# Reading a Methyltransferase Surface: Side-Chain Changes on a Helical Minibinder

The target is a methyltransferase from the fungus Microdochium, and the binder is a 77-residue helical minibinder. The structures and the shifts in binding both come from a computer model that scores predicted interfaces; nothing here is measured.

Target sequence: MSSDSAHPADLKDRVKASYDAIATEYNDWTKDHWPLKIKHLDQMLAKLDGTTATTSATATDPKPARRFLELGCGAGLPVLDHLLSRDPATTVVANDLSTTQLDLARTNLAKHGAERIEYAPGDMLALSFPDASFDGVVALYSICHLPPREQVAMFAKIAAWVRPGGTVLVNVVNQASGAITADKWLAEDKESWMYWSGLGPEQTVQVVRESGLEVLDTVVDGGKDDFFFWIIARKQSD

Starting binder sequence: SEELIELISNYFNSPDSDKYYPKLYEYARKNHDVEEIYKLAKKRAKQNPGNSKKYGRIIYLLMQFFGPELEKLQKKQ

Predicted structure:
């Protein structure tokens, strides 16, 4: 009957179409972000390892098999590739809205063995997983494409999915805004319309905490083109 | 300002716009002149469809420092 007026009804279809069209340009552009992503990923992994290290007799003992989710994984580089390379017992779930990106991810990650990777195409907000089924959840440059109310809902889902003591690495736009759009973003001769929003750093931290996660670190970090707000959080063990 | 006009001109007219993007970034961080940056960039995109990618990069820049102001400016459209 009445339409939703909170955001465009076709938002997900338009973002998907844009990322399907610009996958190559986006992946080339974001290669400069790889060292930044790995730095923060290693910091998240250190926090995850730290709860084990307080009781370990040696740091050389094998880590338990772990399962990670990446929301908005793109072509699987560098995050999923890093996680799979770091420990052969690790398994991952690879989510992206763009089926073109997931096709590239299948190619790029093939060396790790298909049995270690579950592909979950589609809107991250529509995904369903058992509670406490992941040791870590990563969402980089992806939650920012959700409207503000969906960002709140997404943090609640992430908090439910990560196990007690598990860790979360996310980044978001470093500003509060309802909707920012660009008619052409990374390519002139292709569909490249884009949407971003943000709750802002203060409200994002509040939402993360209200979802049941302890905020461990926050920082504004970036490089040449990028200055996002980064959060490492942990689901409390009790 | 004359500095901003020169930076915008260099950014849009250069075949190597990446050389000028850091200077525009530092100007935006220091001066907070969102509306002038937005208007000048939008004018360049309107004058030449070939400037659309460079304009989109400025939107991405302004979003990260001036989100509320940029949202208001886009709503006027």
């Amino acid at each position: 009957m009445s339409s939703d007026s909170a955001h465009p009804a076709d938002l997900k279809d338009r973002v998907k179409a844009s990322y399907d069209a610009i996958a190559t340009e986006y992946n080339d552009w974001t290669k400069d972000h790889w060292p930044l992503k790995i730095k923060h990923l290693d910091q998240m992994l250190a926090k995850l390892d730290g709860t084990t290290a307080t009781t370990s007799a040696t740091a050389t003992d094998p880590k338990p098999a772990r399962r990670f989710l990446e929301l908005g994984c793109g072509a699987g580089l560098p995050v999923l590739d890093h996680l799979l390379s770091r420990d052969p017992a690790t398994t991952v779930v690879a989510n992206d809205l763009s089926t073109t990106q997931l096709d590239l991810a299948r190619t790029n990650l093939a060396k790790h063995g298909a049995e270690r990777i579950e592909y979950a195409p589609g809107d991250m907000l529509a995904l369903s997983f058992p509670d406490a089924s992941f040791d870590g959840v990563v969402a980089l440059y992806s939650i920012c494409h959700l409207p503000p109310r969906e960002q709140v809902a997404m943090f609640a889902k992430i908090a439910a999915w990560v196990r007690p003591g598990g860790t979360v690495l996310v980044n978001v736009v470093n500003q509060a805004s309802g909707a920012i759009t660009a008619d052409k973003w990374l390519a002139e001769d292709k569909e490249s319309w884009m949407y971003w929003s943000g709750l802002g750093p203060e409200q994002t931290v509040q939402v993360v905490r209200e979802s049941g996660l302890e905020v461990l670190d926050t920082v504004v970090d970036g490089g040449k083109d990028d200055f996002f707000f980064w959060i490492i959080a942990r689901k409390q063990s009790d | 300002s004359e500095e901003l006009i020169e930076l915008i001109s260099n950014y849009f007219n250069s075949p190597d716009s990446d050389k000028y993007y850091p200077k525009l970034y530092e100007y935006a961080r220091k001066n907070h002149d969102v509306e002038e940056i937005y208007k000048l960039a939008k004018k360049r995109a309107k004058q030449n469809p070939g400037n659309s990618k460079k304009y989109g990069r400025i939107i991405y820049l302004l979003m990260q420092f001036f989100g509320p102001e940029l949202e208001k400016l886009q709503k006027k459209q």

The site poses a mixed chemical problem. Target residues V173, I180, W196 and F228 offer a greasy, partly aromatic surface, while D225 and D226 bring negative charge close by. K184, E188 and K224 add more charge, and the stretch from N174 to A182 exposes backbone that can hydrogen-bond. A binder has to cover the greasy part without leaving polar groups unsatisfied or setting like charges together. The starting binder meets this surface mostly with helices 2, 4 and 5.

Each mutant below carries two changes and is compared with the best design so far, which at first is the starting binder.

## Y25->F and P68->A

Problem: Binder residue Y25 sits on helix 2 and P68 on helix 5. What's the binding verdict on Y25->F plus P68->A?

Solution: Favorable: stronger binding is predicted, and both changes are carried forward. Y25 rests against target F227, and F25 touches it only lightly. P68 lies against target A176; A68 instead forms a backbone-to-backbone hydrogen bond with it. A likely reason is that alanine leaves the backbone freer to bond than proline does, but the pair was tested together, and some neighboring contacts are lost.

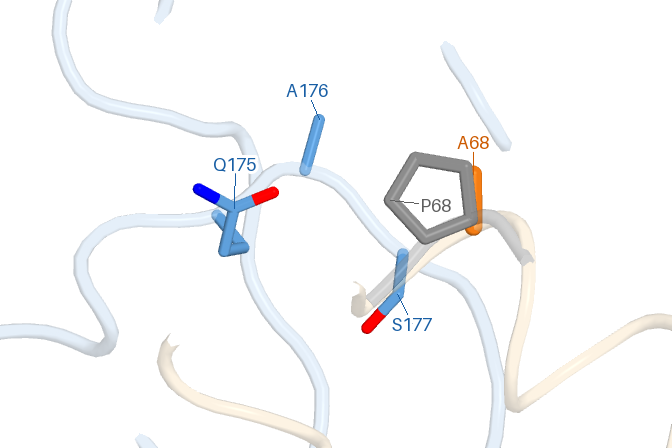
Close-up of P68->A near target residues Q175, A176 and S177, with the old side chain gray, the new one orange and the target blue. Throughout, dashed lines are the polar contacts of just the one model drawn; the text goes by what most predictions agree on, which may be fewer bonds.

## S52->L and Q64->E

Problem: Both binder positions are on helix 4. Does S52->L with Q64->E improve binding, or is it a liability?

Solution: It's a large liability by prediction, so the best design so far stands. Q64 hydrogen-bonds through its side chain to the backbone of target F227 and lies against F228. E64 keeps F228 but loses that bond and sits near D226, another acid. L52 still covers target K184 but loses the backbone hydrogen bond that S52 makes to E188. Repulsion between E64 and D226 probably contributes, though the two changes can't be separated.

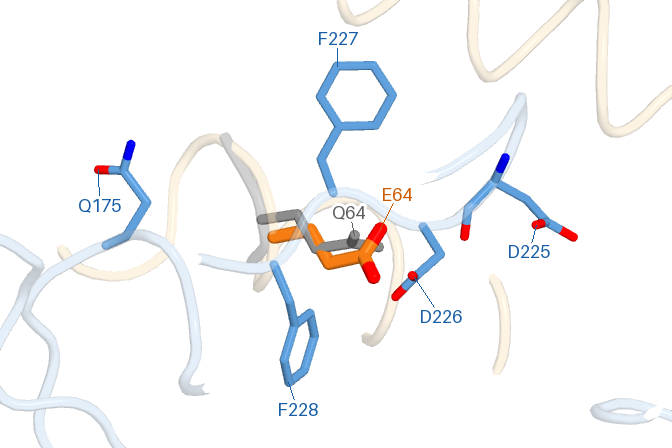
Close-up of Q64->E with target residues Q175, D225, D226, F227 and F228.

## F25->L and I59->M

Problem: F25 is on helix 2 of the binder, I59 on helix 4. Suppose someone swapped in F25->L and I59->M. Would that be an upgrade for binding?

Solution: No, a steep downgrade is predicted, and neither change is kept. F25's light contact with target F227 disappears with L25. I59 lightly touches I180, T181, A182 and W196, whereas M59 reaches only T181. A new salt bridge from binder K42 to target D183 doesn't make up for this. The loss of greasy contact at both positions is a plausible cause, with the share of each unknown.

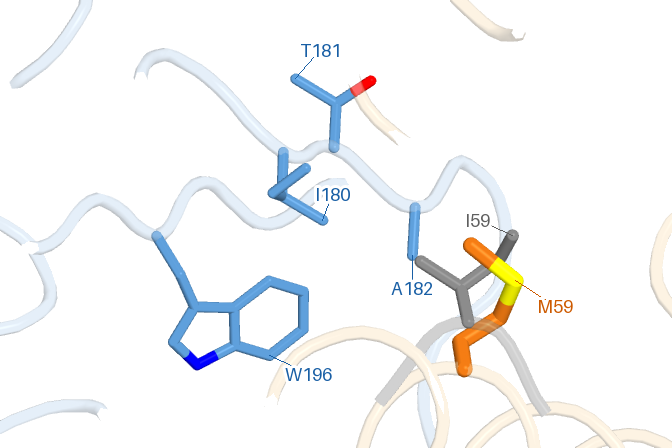
Close-up of I59->M with target residues I180, T181, A182 and W196.

## V34->A and M63->W

Problem: V34 lies on helix 3 of the binder and M63 on helix 4. If V34->A and M63->W went into the binder, would the complex with the target be more or less stable?

Solution: More stable, according to the model, and this mutant becomes the best design so far. M63 covers target V173, I180 and W196. W63 keeps all three, adds C144 and F228, and gains a hydrogen bond to S177. Position 34 has no steady contact with the target before or after. The gain therefore probably comes from the larger aromatic side chain at 63, although V34->A was never tested alone.

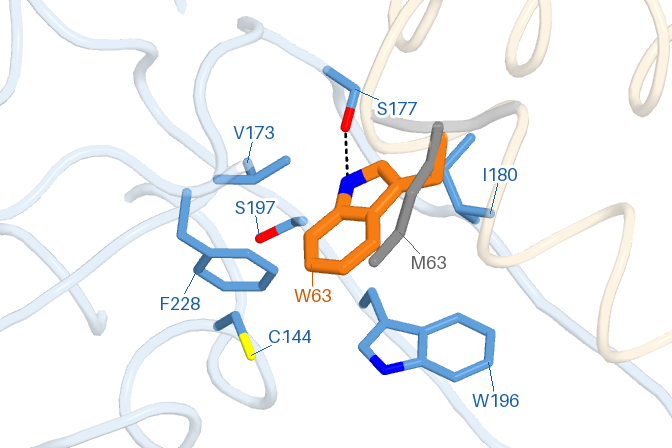
Close-up of M63->W with target residues C144, V173, S177, I180, W196, S197 and F228.

## R29->I and W63->F

Problem: R29 is on helix 2 of the binder, W63 on helix 4. What does R29->I together with W63->F do to binding?

Solution: It is predicted to weaken binding, so W63 and R29 stay. F63 still covers target V173, I180 and W196, but gives up C144, F228 and the hydrogen bond to S177. R29's faint contact with G223 and F227 vanishes in I29. Phenylalanine is aromatic but smaller than tryptophan and can't hydrogen-bond through its side chain, which may explain the drop; R29->I could share the blame.

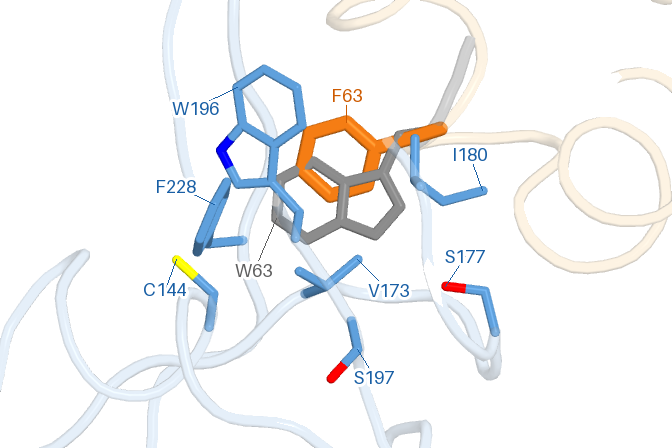
Close-up of W63->F with target residues C144, V173, S177, I180, W196, S197 and F228.

## R57->K and Q77->D

Problem: R57 is on helix 4 of the binder, and Q77 is in the loop at its end. Is the R57->K, Q77->D variant worth pursuing for binding?

Solution: Not for binding; it's predicted to be unchanged, and the best design so far stays. R57 grazes target W29, W185 and L186, and K57 still grazes the two tryptophans. Residue 77 has no steady contact with the target either way. Lysine keeps the positive charge, which may be why the swap is tolerated.

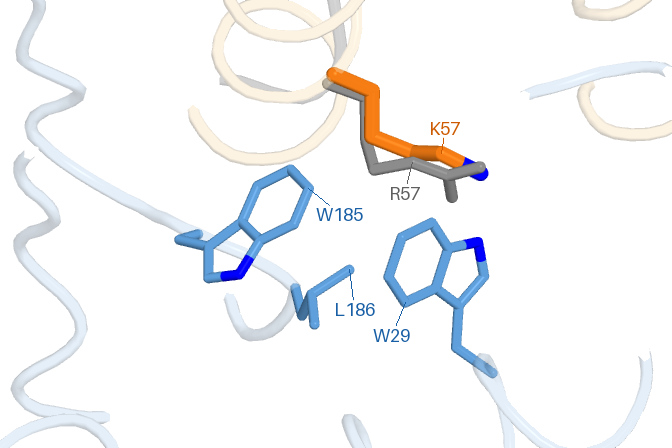
Close-up of R57->K with target residues W29, W185 and L186.

## L70->Q and Q74->L

Problem: These two changes trade a greasy and a polar residue along helix 5 of the binder. What's the binding verdict on L70->Q with Q74->L?

Solution: Unfavorable: much weaker binding is predicted, and the mutant is dropped. L70 lies against target I180, and Q70 does too, but now a polar side chain faces a greasy one. Q74's side chain bonds to the backbone of T181; L74 trades that bond for contact with I180. A mismatch in polarity is the likely theme, though the pair doesn't show which position matters more.

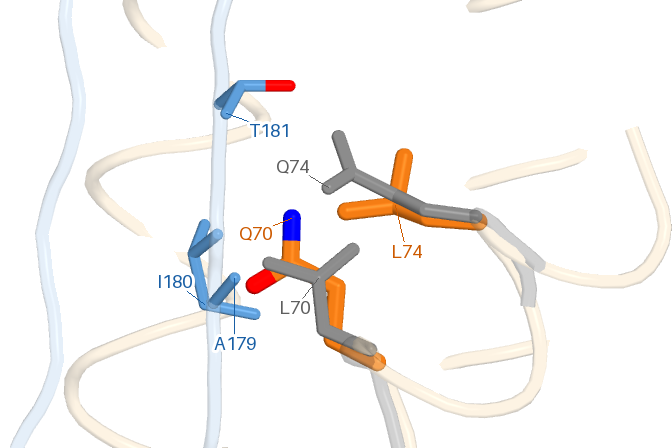
Close-up of L70->Q and Q74->L with target residues A179, I180 and T181.

## R29->I and R57->V

Problem: Two arginines of the binder, on helices 2 and 4, become greasy. Does R29->I with R57->V improve binding, or is it a liability?

Solution: It's a serious liability in the model's view, and both arginines remain. I29 loses the faint touch on target G223 and F227. V57 still brushes W185 and L186 but no longer W29, and nearby K53 loses its backbone hydrogen bond to E188. Two positive charges vanish near a target surface that carries acids, a possible cause that these light contacts can't confirm.

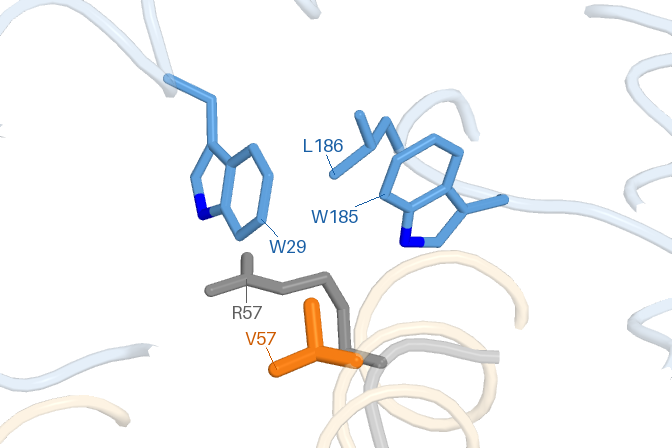
Close-up of R57->V with target residues W29, W185 and L186.

## Y60->F and Q74->M

Problem: Y60 is on helix 4 of the binder, Q74 on helix 5. Suppose someone swapped in Y60->F and Q74->M. Would that be an upgrade for binding?

Solution: No, the prediction is more of a wash, and the best design so far is kept. F60 holds the same target trio as Y60: W29, W185 and W196. M74 loses the side-chain bond to the backbone of T181 but gains contact with I180. Position 60 seems to rely more on its aromatic ring than on its hydroxyl.

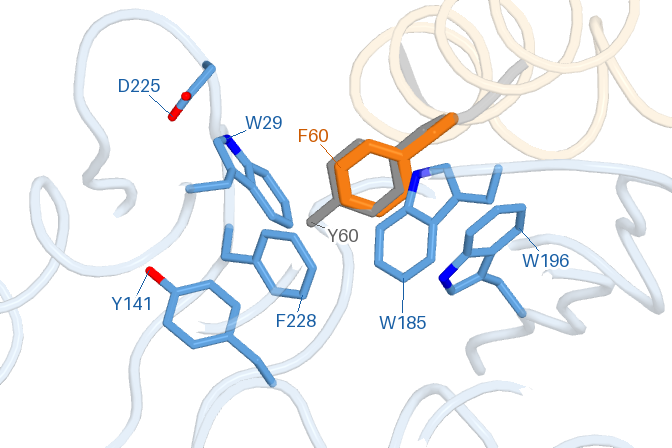
Close-up of Y60->F with target residues W29, Y141, W185, W196, D225 and F228.

## P22->I and F65->I

Problem: P22 is on helix 2 of the binder, F65 on helix 4. If P22->I and F65->I went in, would the complex with the target be more or less stable?

Solution: About equally stable, by prediction, so nothing is carried forward. I22 makes fuller contact with target K224 than P22 does. I65 loses F65's contact with F227 but keeps the backbone hydrogen bond to Q175. That bond doesn't depend on the side chain, which may soften the loss.

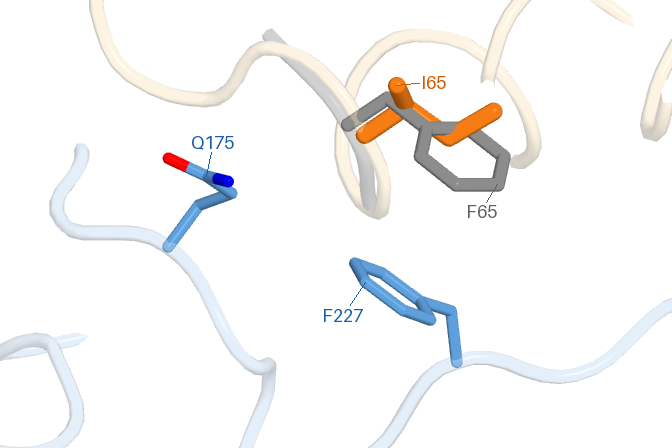
Close-up of F65->I with target residues Q175 and F227.

## F25->D and L70->Y

Problem: F25 is on helix 2 of the binder, L70 on helix 5. What does F25->D with L70->Y do to binding?

Solution: It weakens predicted binding severely, and the mutant is set aside. F25 covers target K224, D225, D226 and F227, while L70 covers I180. In the mutant, the model can't place either new residue reliably. An acid near D225 and D226 invites repulsion, a likely part of the problem, but L70->Y is untested by itself.

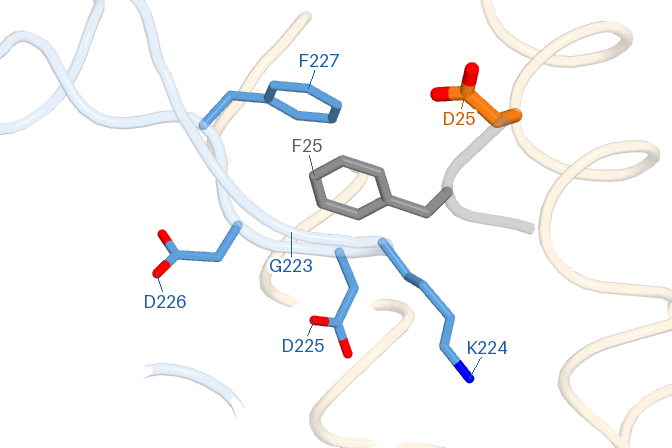
Close-up of F25->D with target residues G223, K224, D225, D226 and F227.

## P49->L and F65->I

Problem: Both positions are on helix 4 of the binder. Is the P49->L, F65->I variant worth pursuing for binding?

Solution: Not for binding; the model sees no real change, and the best design so far stays. P49's slight touch on target E188 is lost. I65 again gives up F227 while holding the backbone bond to Q175. Elsewhere, S52 gains a hydrogen bond to E188 as K53 loses contact with it, so gains and losses may roughly cancel.

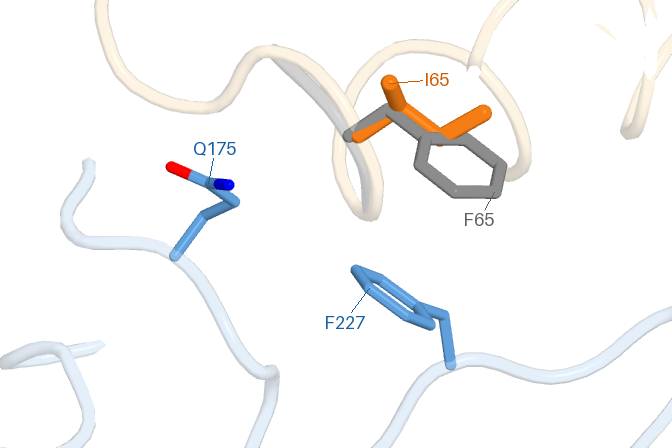
Close-up of F65->I with target residues Q175 and F227.

## I59->M and W63->R

Problem: These are neighboring turns of the binder's helix 4. What's the binding verdict on I59->M with W63->R?

Solution: Unfavorable: far weaker binding is predicted, and I59 and W63 stay. I59 lies against target A182, and W63 covers C144, V173, I180, W196 and F228 while bonding to S177. Neither replacement settles into a dependable position. Putting a charged arginine where the target is mostly greasy is a likely cost, with I59->M a possible second one.

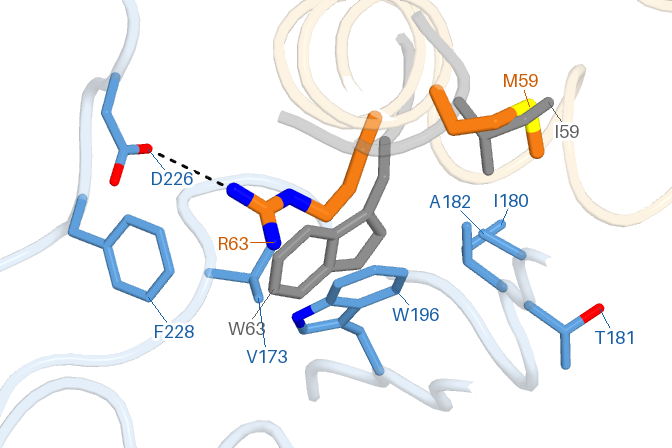
Close-up of I59->M and W63->R with target residues V173, I180, T181, A182, W196, D226 and F228.

## K53->E and I59->V

Problem: Here a charge flips and a greasy residue shrinks, both on helix 4 of the binder. Does K53->E with I59->V improve binding, or is it a liability?

Solution: Neither; it's predicted to be neutral and isn't carried forward. E53 keeps K53's contacts with target L186, A187 and E188, plus the backbone bond to E188, and adds K184. Attraction to K184 may offset repulsion from E188. V59 swaps contact with A182 for light touches on I180, T181 and W196.

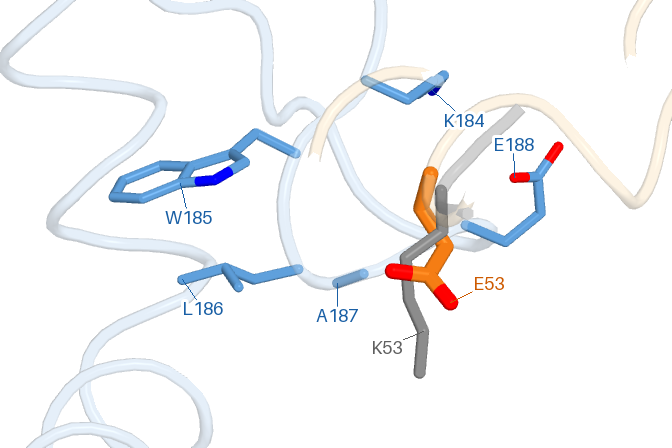
Close-up of K53->E with target residues K184, W185, L186, A187 and E188.

## I59->F and F65->W

Problem: Two greasy residues on helix 4 of the binder grow larger. Suppose someone swapped in I59->F and F65->W. Would that be an upgrade for binding?

Solution: No, a large downgrade is predicted, and the best design so far holds. Yet F59 keeps target A182 and adds I180 and W196, and W65 retains both F227 and the backbone bond to Q175. The contacts don't explain the result. Extra bulk may fit poorly, but that is only a guess.

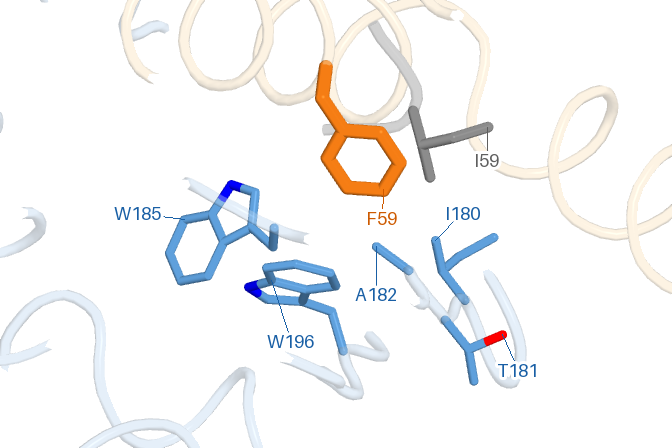
Close-up of I59->F with target residues I180, T181, A182, W185 and W196.

## Y60->V and A68->I

Problem: Y60 is on helix 4 of the binder, A68 on helix 5. If Y60->V and A68->I went in, would the complex with the target be more or less stable?

Solution: Less stable, the model predicts, so both residues stay. V60 keeps target W185 and W196 but loses W29. I68 keeps the backbone bond with A176 and adds side-chain contact. Losing the aromatic ring at 60 is the likelier cause, though A68->I isn't cleared.

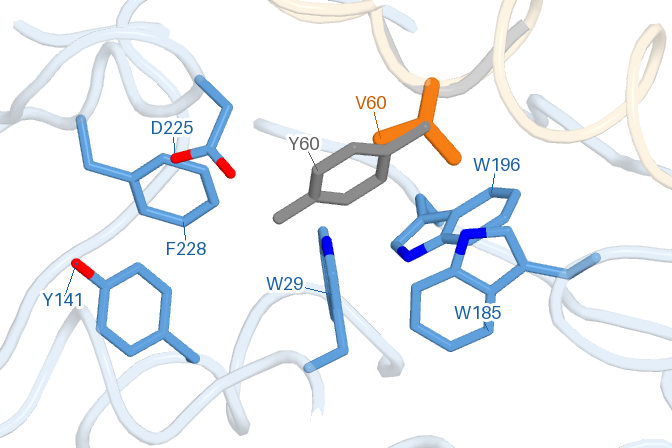
Close-up of Y60->V with target residues W29, Y141, W185, W196, D225 and F228.

## F65->Q and G67->I

Problem: F65 ends up polar on helix 4 of the binder, and G67 gains a bulky side chain on helix 5. What does F65->Q with G67->I do to binding?

Solution: It weakens predicted binding greatly, and neither change is kept. F65 covers target F227 and bonds through its backbone to Q175; G67 brushes Q175, A176, S177 and I180. The model places neither new residue with confidence. Bulk in place of glycine, polarity in place of phenylalanine, or both could be responsible.

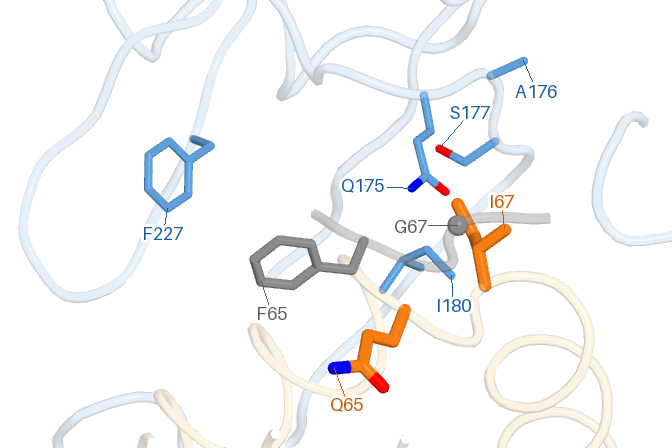
Close-up of F65->Q and G67->I with target residues Q175, A176, S177, I180 and F227.

## The Final Design

The overall best is the mutant with V34->A and M63->W added to Y25->F and P68->A. It is predicted to bind better than the starting binder, with a confidently modelled interface. Whether it binds in reality is unknown.

Final binder sequence: SEELIELISNYFNSPDSDKYYPKLFEYARKNHDAEEIYKLAKKRAKQNPGNSKKYGRIIYLLWQFFGAELEKLQKKQ

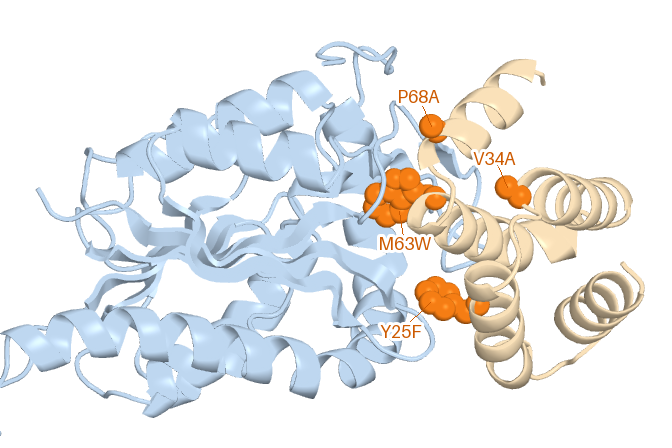
The whole final complex, target pale blue and binder pale orange, with the side chains that differ from the start as orange spheres.

## What This Target Wants from a Binder

The predictions favor a greasy, aromatic center on helix 4. Position 63 does best with tryptophan, and position 60 seems to need an aromatic ring, with or without a hydroxyl. Position 59 appears to suit a compact branched side chain: valine is tolerated, while mutants with methionine or phenylalanine fare badly. Position 65 accepts isoleucine, but the mutants with glutamine or tryptophan there do poorly.

Around that center, the predictions favor phenylalanine at 25, neutral glutamine at 64, and a positive charge at 57. On helix 5, they favor keeping leucine at 70, glycine at 67 and alanine at 68, while 74 tolerates methionine. Positions 22, 49 and 53 look forgiving.

What to avoid is acid beside target D225 and D226, and charge against the greasy surface around W196. Because changes came in pairs, most of these lessons are leanings rather than proofs.